# A nanobody against a bacterial glyoxalase-family protein

How can a binder hold a surface that mixes oily side chains, charges and exposed backbone? That is the problem posed by this target, a bacterial protein of the glyoxalase/bleomycin resistance/extradiol dioxygenase family. Its strands present methionine, leucine and phenylalanine alongside a glutamate, while the neighbouring loops are rich in small and polar residues. A binder must cover the nonpolar parts without leaving buried polar groups short of partners.

Target sequence: MKPQSILETVLYANSIDEAVWFYHEVLGLDMPAGQSNLMTLFRIDANQVLLIFDPKISDQPGRGVPSHGARGPGHIGLGIQLSDYQAWLDRLSEHGIAIEKEIEWERSYLAKSIYFRDPSGNSVELITTDIWK

Starting nanobody: QVQLQESGGGLVQAGGSLRLSCAASGTTSGIDTTGWYRQAPGKERELVAGIYSNGYTAYADSVKGRFTISRDNAKNTVYLQMNSLKPEDTAVYYCAVSRDLLLFYRGYIDYWGQGTQVTVSS

The two are predicted to dock like this:
Amino acid sequence: MKPQSILETVLYANSIDEAVWFYHEVLGLDMPAGQSNLMTLFRIDANQVLLIFDPKISDQPGRGVPSHGARGPGHIGLGIQLSDYQAWLDRLSEHGIAIEKEIEWERSYLAKSIYFRDPSGNSVELITTDIWK
Amino acid sequence: QVQLQESGGGLVQAGGSLRLSCAASGTTSGIDTTGWYRQAPGKERELVAGIYSNGYTAYADSVKGRFTISRDNAKNTVYLQMNSLKPEDTAVYYCAVSRDLLLFYRGYIDYWGQGTQVTVSS
């Protein structure tokens, strides 16, 4: 037997408020029902979530679950439709987000990525959804 | 251990107001989320309003604009101001706390109050 899927993906942030602005306002993820100094949660789809923690709080003892808190830049790849690629570039530009790199992948079909940083320095990639087929 | 004591329930006419209080005692450090839930007879318990450690608040659609949750940190007390009450608001109202917003999202509540009855007559 094996795990069937990734249900939770974690990034760490210097500020939960800045992360909420970035992932909600810039990336368009639905506003979470709530947030705290410890963390917030964004639904990616019906069964997958992005959790964002302040590692200065999440790594402390006494939580109801085991502690964790990595330091340094993390990475996440978020799937987009190729037909929306230019619209994503435009949206990032409208919010003053600098593009770090664009890559066209060597595939038998067109596949592309846009790389940039969130406010905490995590590497964020928007990547066309067929890349891992 | 945390103990939660609700007060402020009672009988009120439709259109009236009530203010519920939830006083927390014991080891209250580490409380991240406080919420008010309600349960009408034969219904599932439902979240009415929540207040989080950073002051952010959230409300059920059925009470938005009529209910206000607030907190007095000096008294370790959370309030639910209920205005423009309707017969549909009749329920037992429970205070609930979670040490961790993740646990709250997973449906786990660390501590519940005993409940206070709110009855709204037409």

All structures and changes in binding described here are predictions from a computational model, not measurements. Residues are numbered sequentially along each chain, not by an antibody scheme. The nanobody meets the target through its three binding loops, CDR1, CDR2 and CDR3, and each trial makes one substitution in the best design so far.

## CDR3, the target's strands and Gly64

Problem: What happens when L102Y puts an aromatic side chain into the nanobody's CDR3?

Solution: The variant scores above the starting design and is carried forward. Leu102 packs only against the target's Met39. Tyr102 keeps that contact, extends to Glu8, Leu51, Phe53 and Val65, and forms a hydrogen bond with Glu8. Tyrosine probably suits this spot because its ring covers nonpolar surface while its hydroxyl offers a partner to the carboxylate. The gain comes even though the binder's Tyr105 stops packing against the target's Ala33.

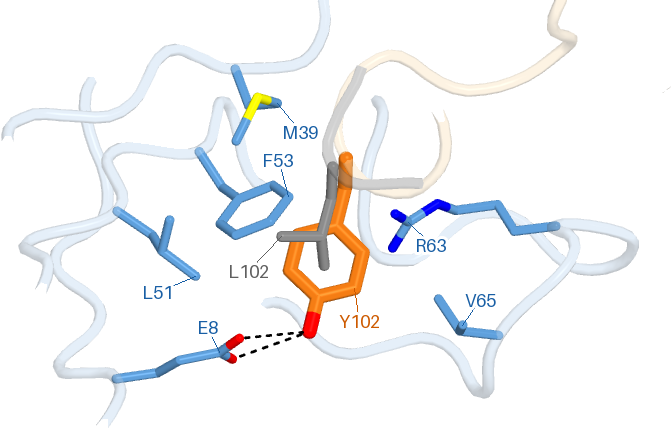
L102Y, with the old side chain in gray, the new one in orange, and the target's Glu8, Met39, Leu51, Phe53, Arg63 and Val65 in blue. Only one of the repeated predictions is pictured each time, with dashes for its possible hydrogen bonds; a bond that most other predictions lack is treated as absent in the text.

Problem: How does the design respond to Y105V, further along CDR3?

Solution: It scores below the best design so far, so Tyr105 stays. The tyrosine hydrogen-bonds to the backbone of the target's Gly34 and packs against Gly34, Met39 and Leu41. Valine is shorter, has no polar group in its side chain, and only grazes Ala33 and Leu41. A contact gained between the binder's Asp100 and the target's Leu38 does not appear to make up for the lost reach and hydrogen bond.

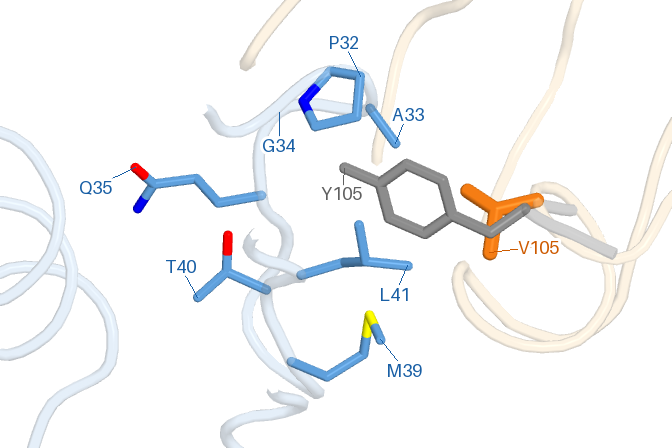
Y105V, shown with the target's Pro32 to Gln35 and Met39 to Leu41.

Problem: What comes of shortening another CDR3 side chain with L103V?

Solution: The result is about level with the best design so far, and Leu103 is retained. Both leucine and valine rest against the target's Gly64. Glycine has no side chain to interlock with, so either aliphatic residue may cover this bit of backbone adequately.

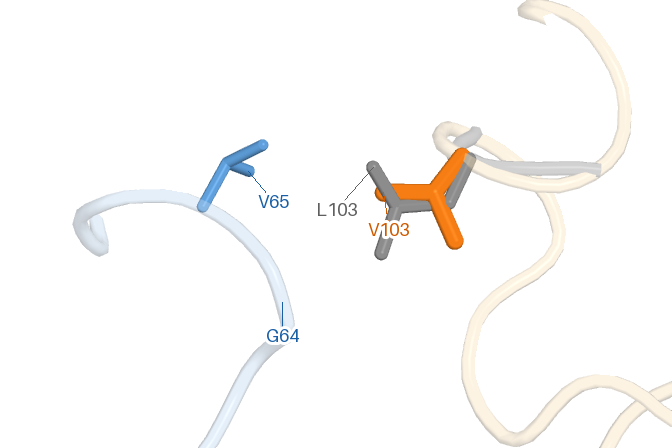
L103V beside the target's Gly64 and Val65.

## Around the target's Gln35 to Met39

Problem: What is the effect of S53L, which exchanges a small polar residue in CDR2 for a larger nonpolar one?

Solution: This design scores far below the best so far and is dropped. Ser53 makes a hydrogen bond to the backbone of the target's Asn37. With leucine, the model cannot place the nanobody with confidence, so there are no new contacts to examine. Leucine lacks the hydroxyl and may also be too bulky for such a close approach to the backbone.

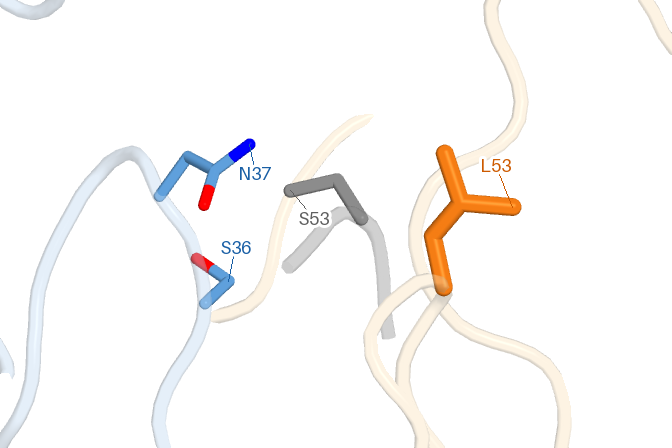
S53L with the target's Ser36 and Asn37.

Problem: How does leucine compare with tyrosine at CDR3 position 101, in L101Y?

Solution: The tyrosine variant lands far below the best design so far, and Leu101 remains. The leucine nestles against the target's Gln35, Ser36 and Met39, whereas the variant yields no reliable binding arrangement. A plausible reading is that this space fits leucine's shape and cannot take a long, rigid ring. The same exchange that helps at position 102 thus has the opposite effect one residue away.

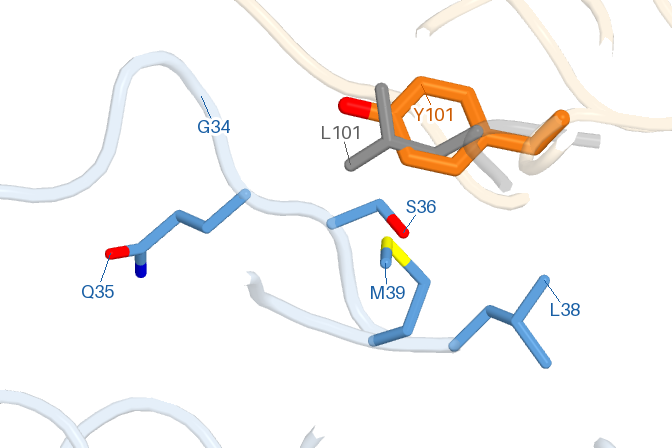
L101Y among the target's Gly34, Gln35, Ser36, Leu38 and Met39.

## CDR1

Problem: What does T33L do in the nanobody's first binding loop?

Solution: It scores far above the best design so far and takes its place. Neither Thr33 nor Leu33 makes a persistent contact with the target, and the one change seen elsewhere is that the binder's Tyr105 no longer packs against the target's Gly34. The contacts therefore do not explain the gain. Leucine might pack within the nanobody and steady its binding loops, but that is conjecture.

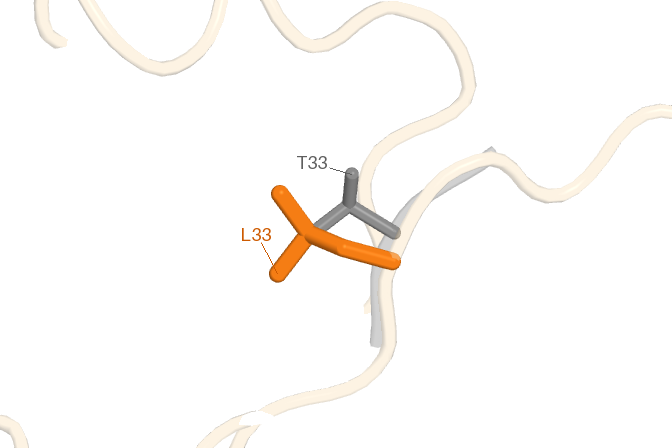
T33L, with no target residue near enough to be drawn.

## CDR3 position 101

Problem: What follows when L101G removes this side chain altogether?

Solution: The design falls far below the best so far and is set aside. In place of leucine's packing against the target's Gln35, Ser36 and Met39, glycine only brushes Leu38 and Met39. The binder's Asn54 also loses its hydrogen bond to the target's Gln35. Leucine probably both fills space and helps hold this target loop where CDR2 can meet it, and glycine may additionally loosen CDR3.

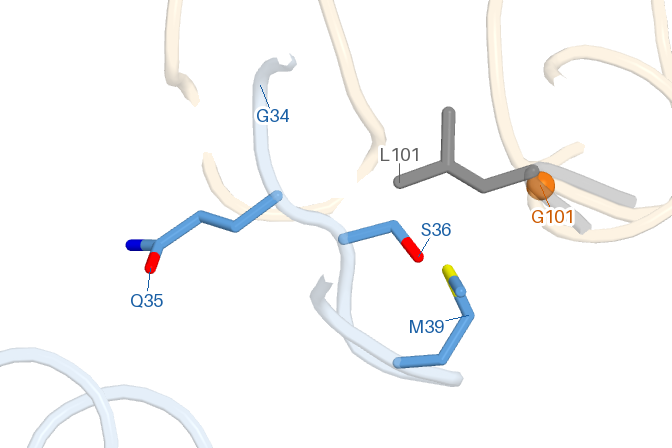
L101G, drawn with the target's Gly34, Gln35, Ser36 and Met39.

Problem: How does a small polar side chain fare at the same position, in L101T?

Solution: It scores below the best design so far, which keeps its leucine. Thr101 forms a hydrogen bond with the target's Ser36 and still touches Met39, but gives up the packing against Gln35 and Ser36. The bond from the binder's Asn54 to Gln35 disappears here too. The new polar contact seems a poor trade for leucine's fit.

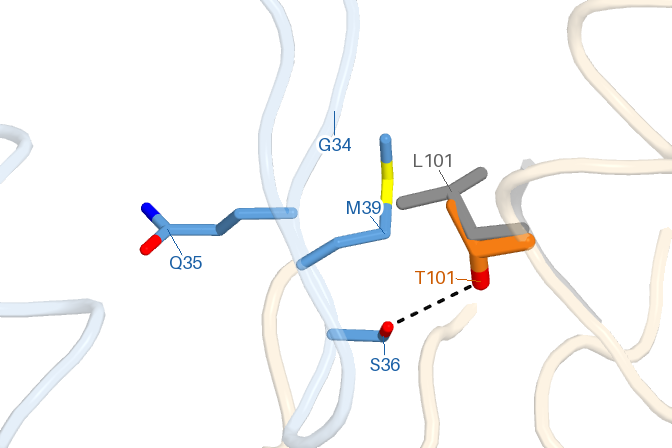
L101T next to the target's Gly34, Gln35, Ser36 and Met39.

## CDR2 near the target's Ala33

Problem: What changes when A58S adds a hydroxyl in CDR2?

Solution: This variant scores above the best design so far, and Ser58 is carried forward along with Tyr102 and Leu33. Alanine and serine both make only glancing contact with the target's Ala33, so no new interaction across the interface accounts for the improvement. A small hydroxyl may suit the water or the nanobody's own structure at this edge.

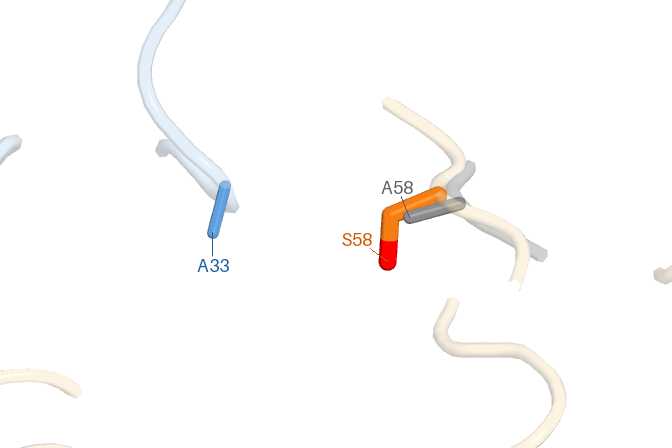
A58S and the target's Ala33.

Problem: And what of S58Q, which puts a longer polar side chain there?

Solution: Glutamine comes in below serine, so Ser58 stays. It too just skims the target's Ala33, and the contacts give no reason for the difference. Polarity alone is evidently not enough, and the position may prefer a compact side chain.

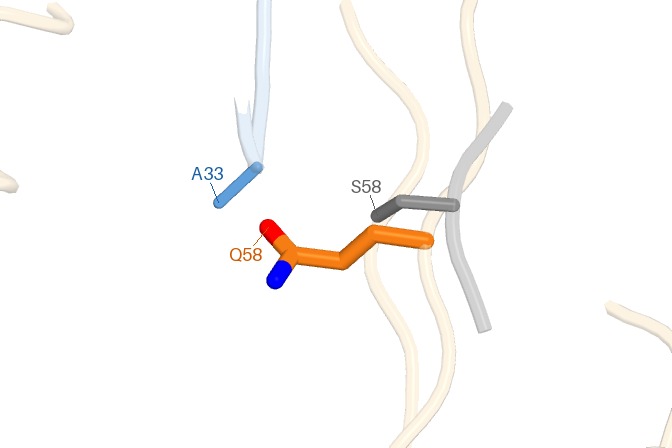
S58Q near the target's Ala33.

## CDR3 positions 103 and 109

Problem: What happens when L103I moves the branch point of this CDR3 side chain?

Solution: The two designs score about the same, and leucine is kept. Ile103 preserves the contact with the target's Gly64 and also reaches Val65, yet the added contact brings no clear predicted benefit. Together with the valine result, this suggests that the position is tolerant of different aliphatic shapes.

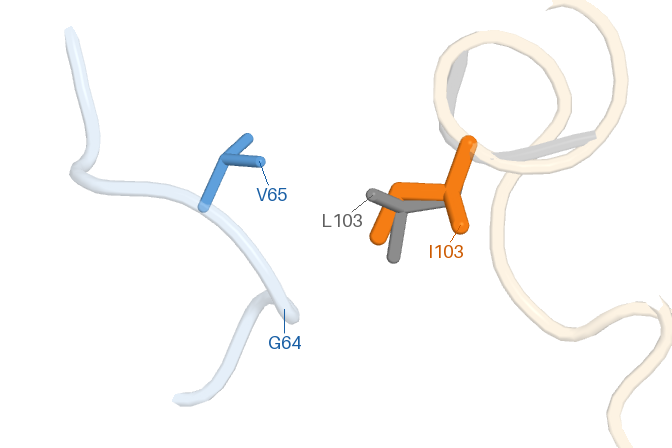
L103I alongside the target's Gly64 and Val65.

Problem: What does I109V do toward the end of CDR3?

Solution: It scores neither clearly above nor below the best design so far and is not adopted. Neither residue stays in contact with the target. Removing one carbon from a side chain outside the interface is a mild change, and the nanobody appears to absorb it.

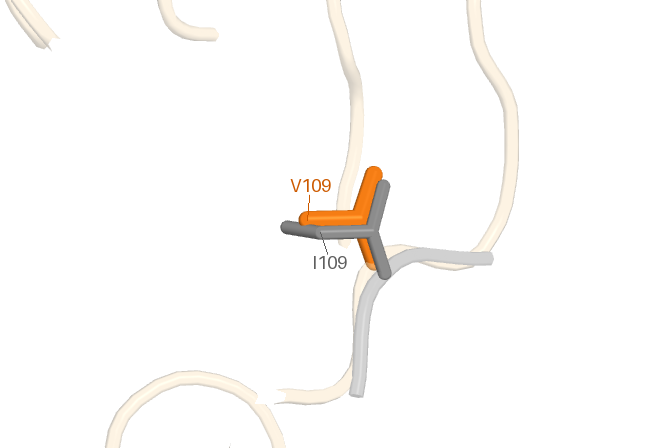
I109V, with no target residue close enough to appear.

Problem: How does an aromatic ring fare at position 103, in L103F?

Solution: The variant scores below the best design so far, leaving Leu103 in place. Phe103 packs against the target's Val65 as well as Gly64, but the binder's Tyr102 loses its own contact with Val65. Isoleucine reaches Val65 without that loss, so the likely trouble is the larger ring crowding its neighbour.

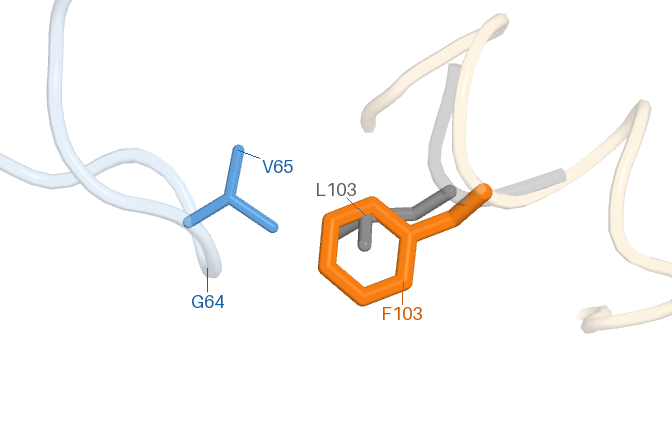
L103F with the target's Gly64 and Val65.

## CDR2 and CDR3 along the target's Gly34 to Met39

Problem: What is the result of Y56F, which takes the hydroxyl off a CDR2 tyrosine?

Solution: The design comes out roughly even with the best so far, and Tyr56 is retained. Both rings lie against the target's Gly34 and Gln35. The tyrosine makes no hydrogen bond to the target, so the ring seems to supply whatever this position contributes.

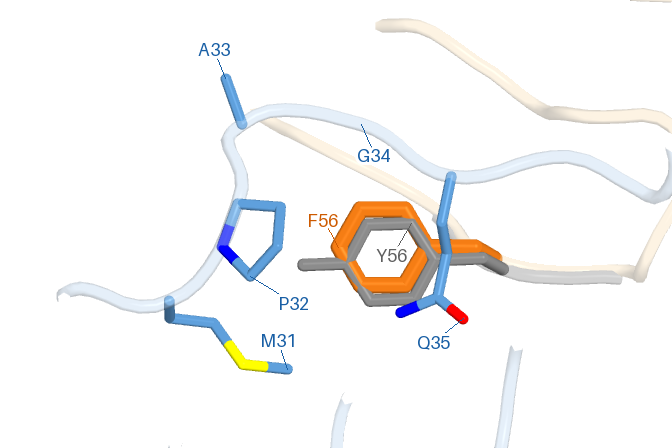
Y56F beside the target's loop from Met31 to Gln35.

Problem: How does L101I, a change between two isomers in CDR3, turn out?

Solution: It scores far below the best design so far and is discarded. Ile101 packs against the same target residues as leucine, namely Gln35, Ser36 and Met39, so the contacts alone do not explain the drop. Isoleucine branches closer to the backbone, which could strain CDR3 or spoil the fit. With tyrosine, glycine and threonine also scoring below leucine, the position appears to depend on exact shape as well as nonpolar character.

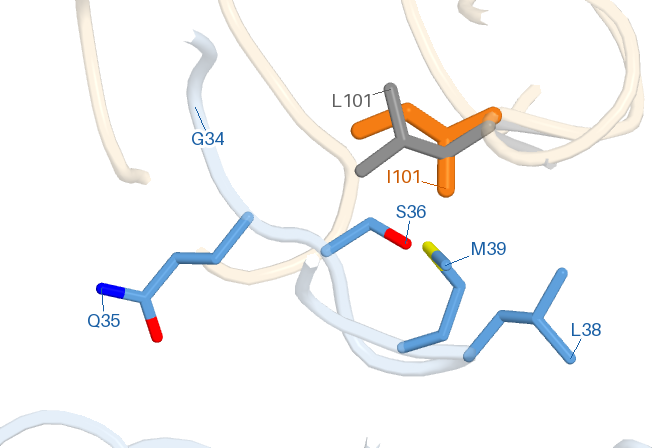
L101I amid the target's Gly34, Gln35, Ser36, Leu38 and Met39.

## The whole interface

The best design overall carries T33L+A58S+L102Y. It scores far above the starting nanobody, and its interface is predicted with confidence.

Final nanobody: QVQLQESGGGLVQAGGSLRLSCAASGTTSGIDLTGWYRQAPGKERELVAGIYSNGYTSYADSVKGRFTISRDNAKNTVYLQMNSLKPEDTAVYYCAVSRDLYLFYRGYIDYWGQGTQVTVSS

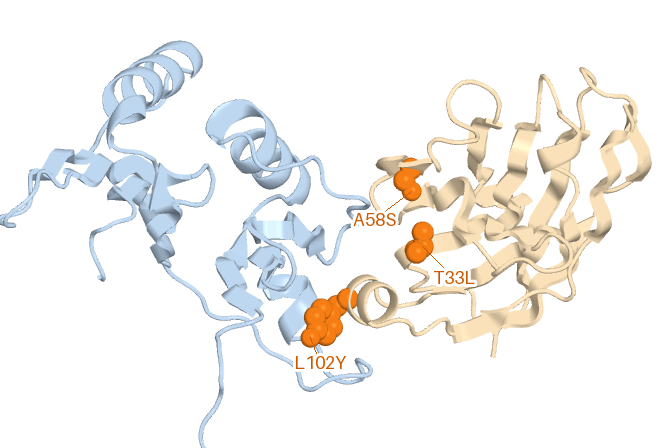
The final complex, with the target in pale blue, the nanobody in pale orange, and the side chains that differ from the start as orange spheres.

The predictions favor a CDR3 that covers the target's Met39 with three particular side chains. Leu101 fits against Gln35, Ser36 and Met39. Tyr102 spans Met39, Leu51, Phe53 and Val65 while hydrogen-bonding to Glu8, and Tyr105 joins packing on Met39 and Leu41 to a hydrogen bond with the Gly34 backbone. The binder's Asp100 and Arg106 add modelled salt bridges to the target's Arg63 and Glu8, respectively, though neither is varied in these trials.

Along the target's loop, the predictions favor a small polar residue at binder position 53, where serine bonds to the Asn37 backbone. The binder's Asp32 and Asn54, also untested, bond to the target's Ser36 and Gln35. Either tyrosine or phenylalanine serves at position 56, and leucine, valine or isoleucine at 103. Leu33 and Ser58 are preferred for reasons that contacts with the target do not reveal.

The changes the predictions argue against are replacing Leu101, even with its isomer, shrinking Tyr105 to valine, and adding bulk with leucine at 53, glutamine at 58 or phenylalanine at 103.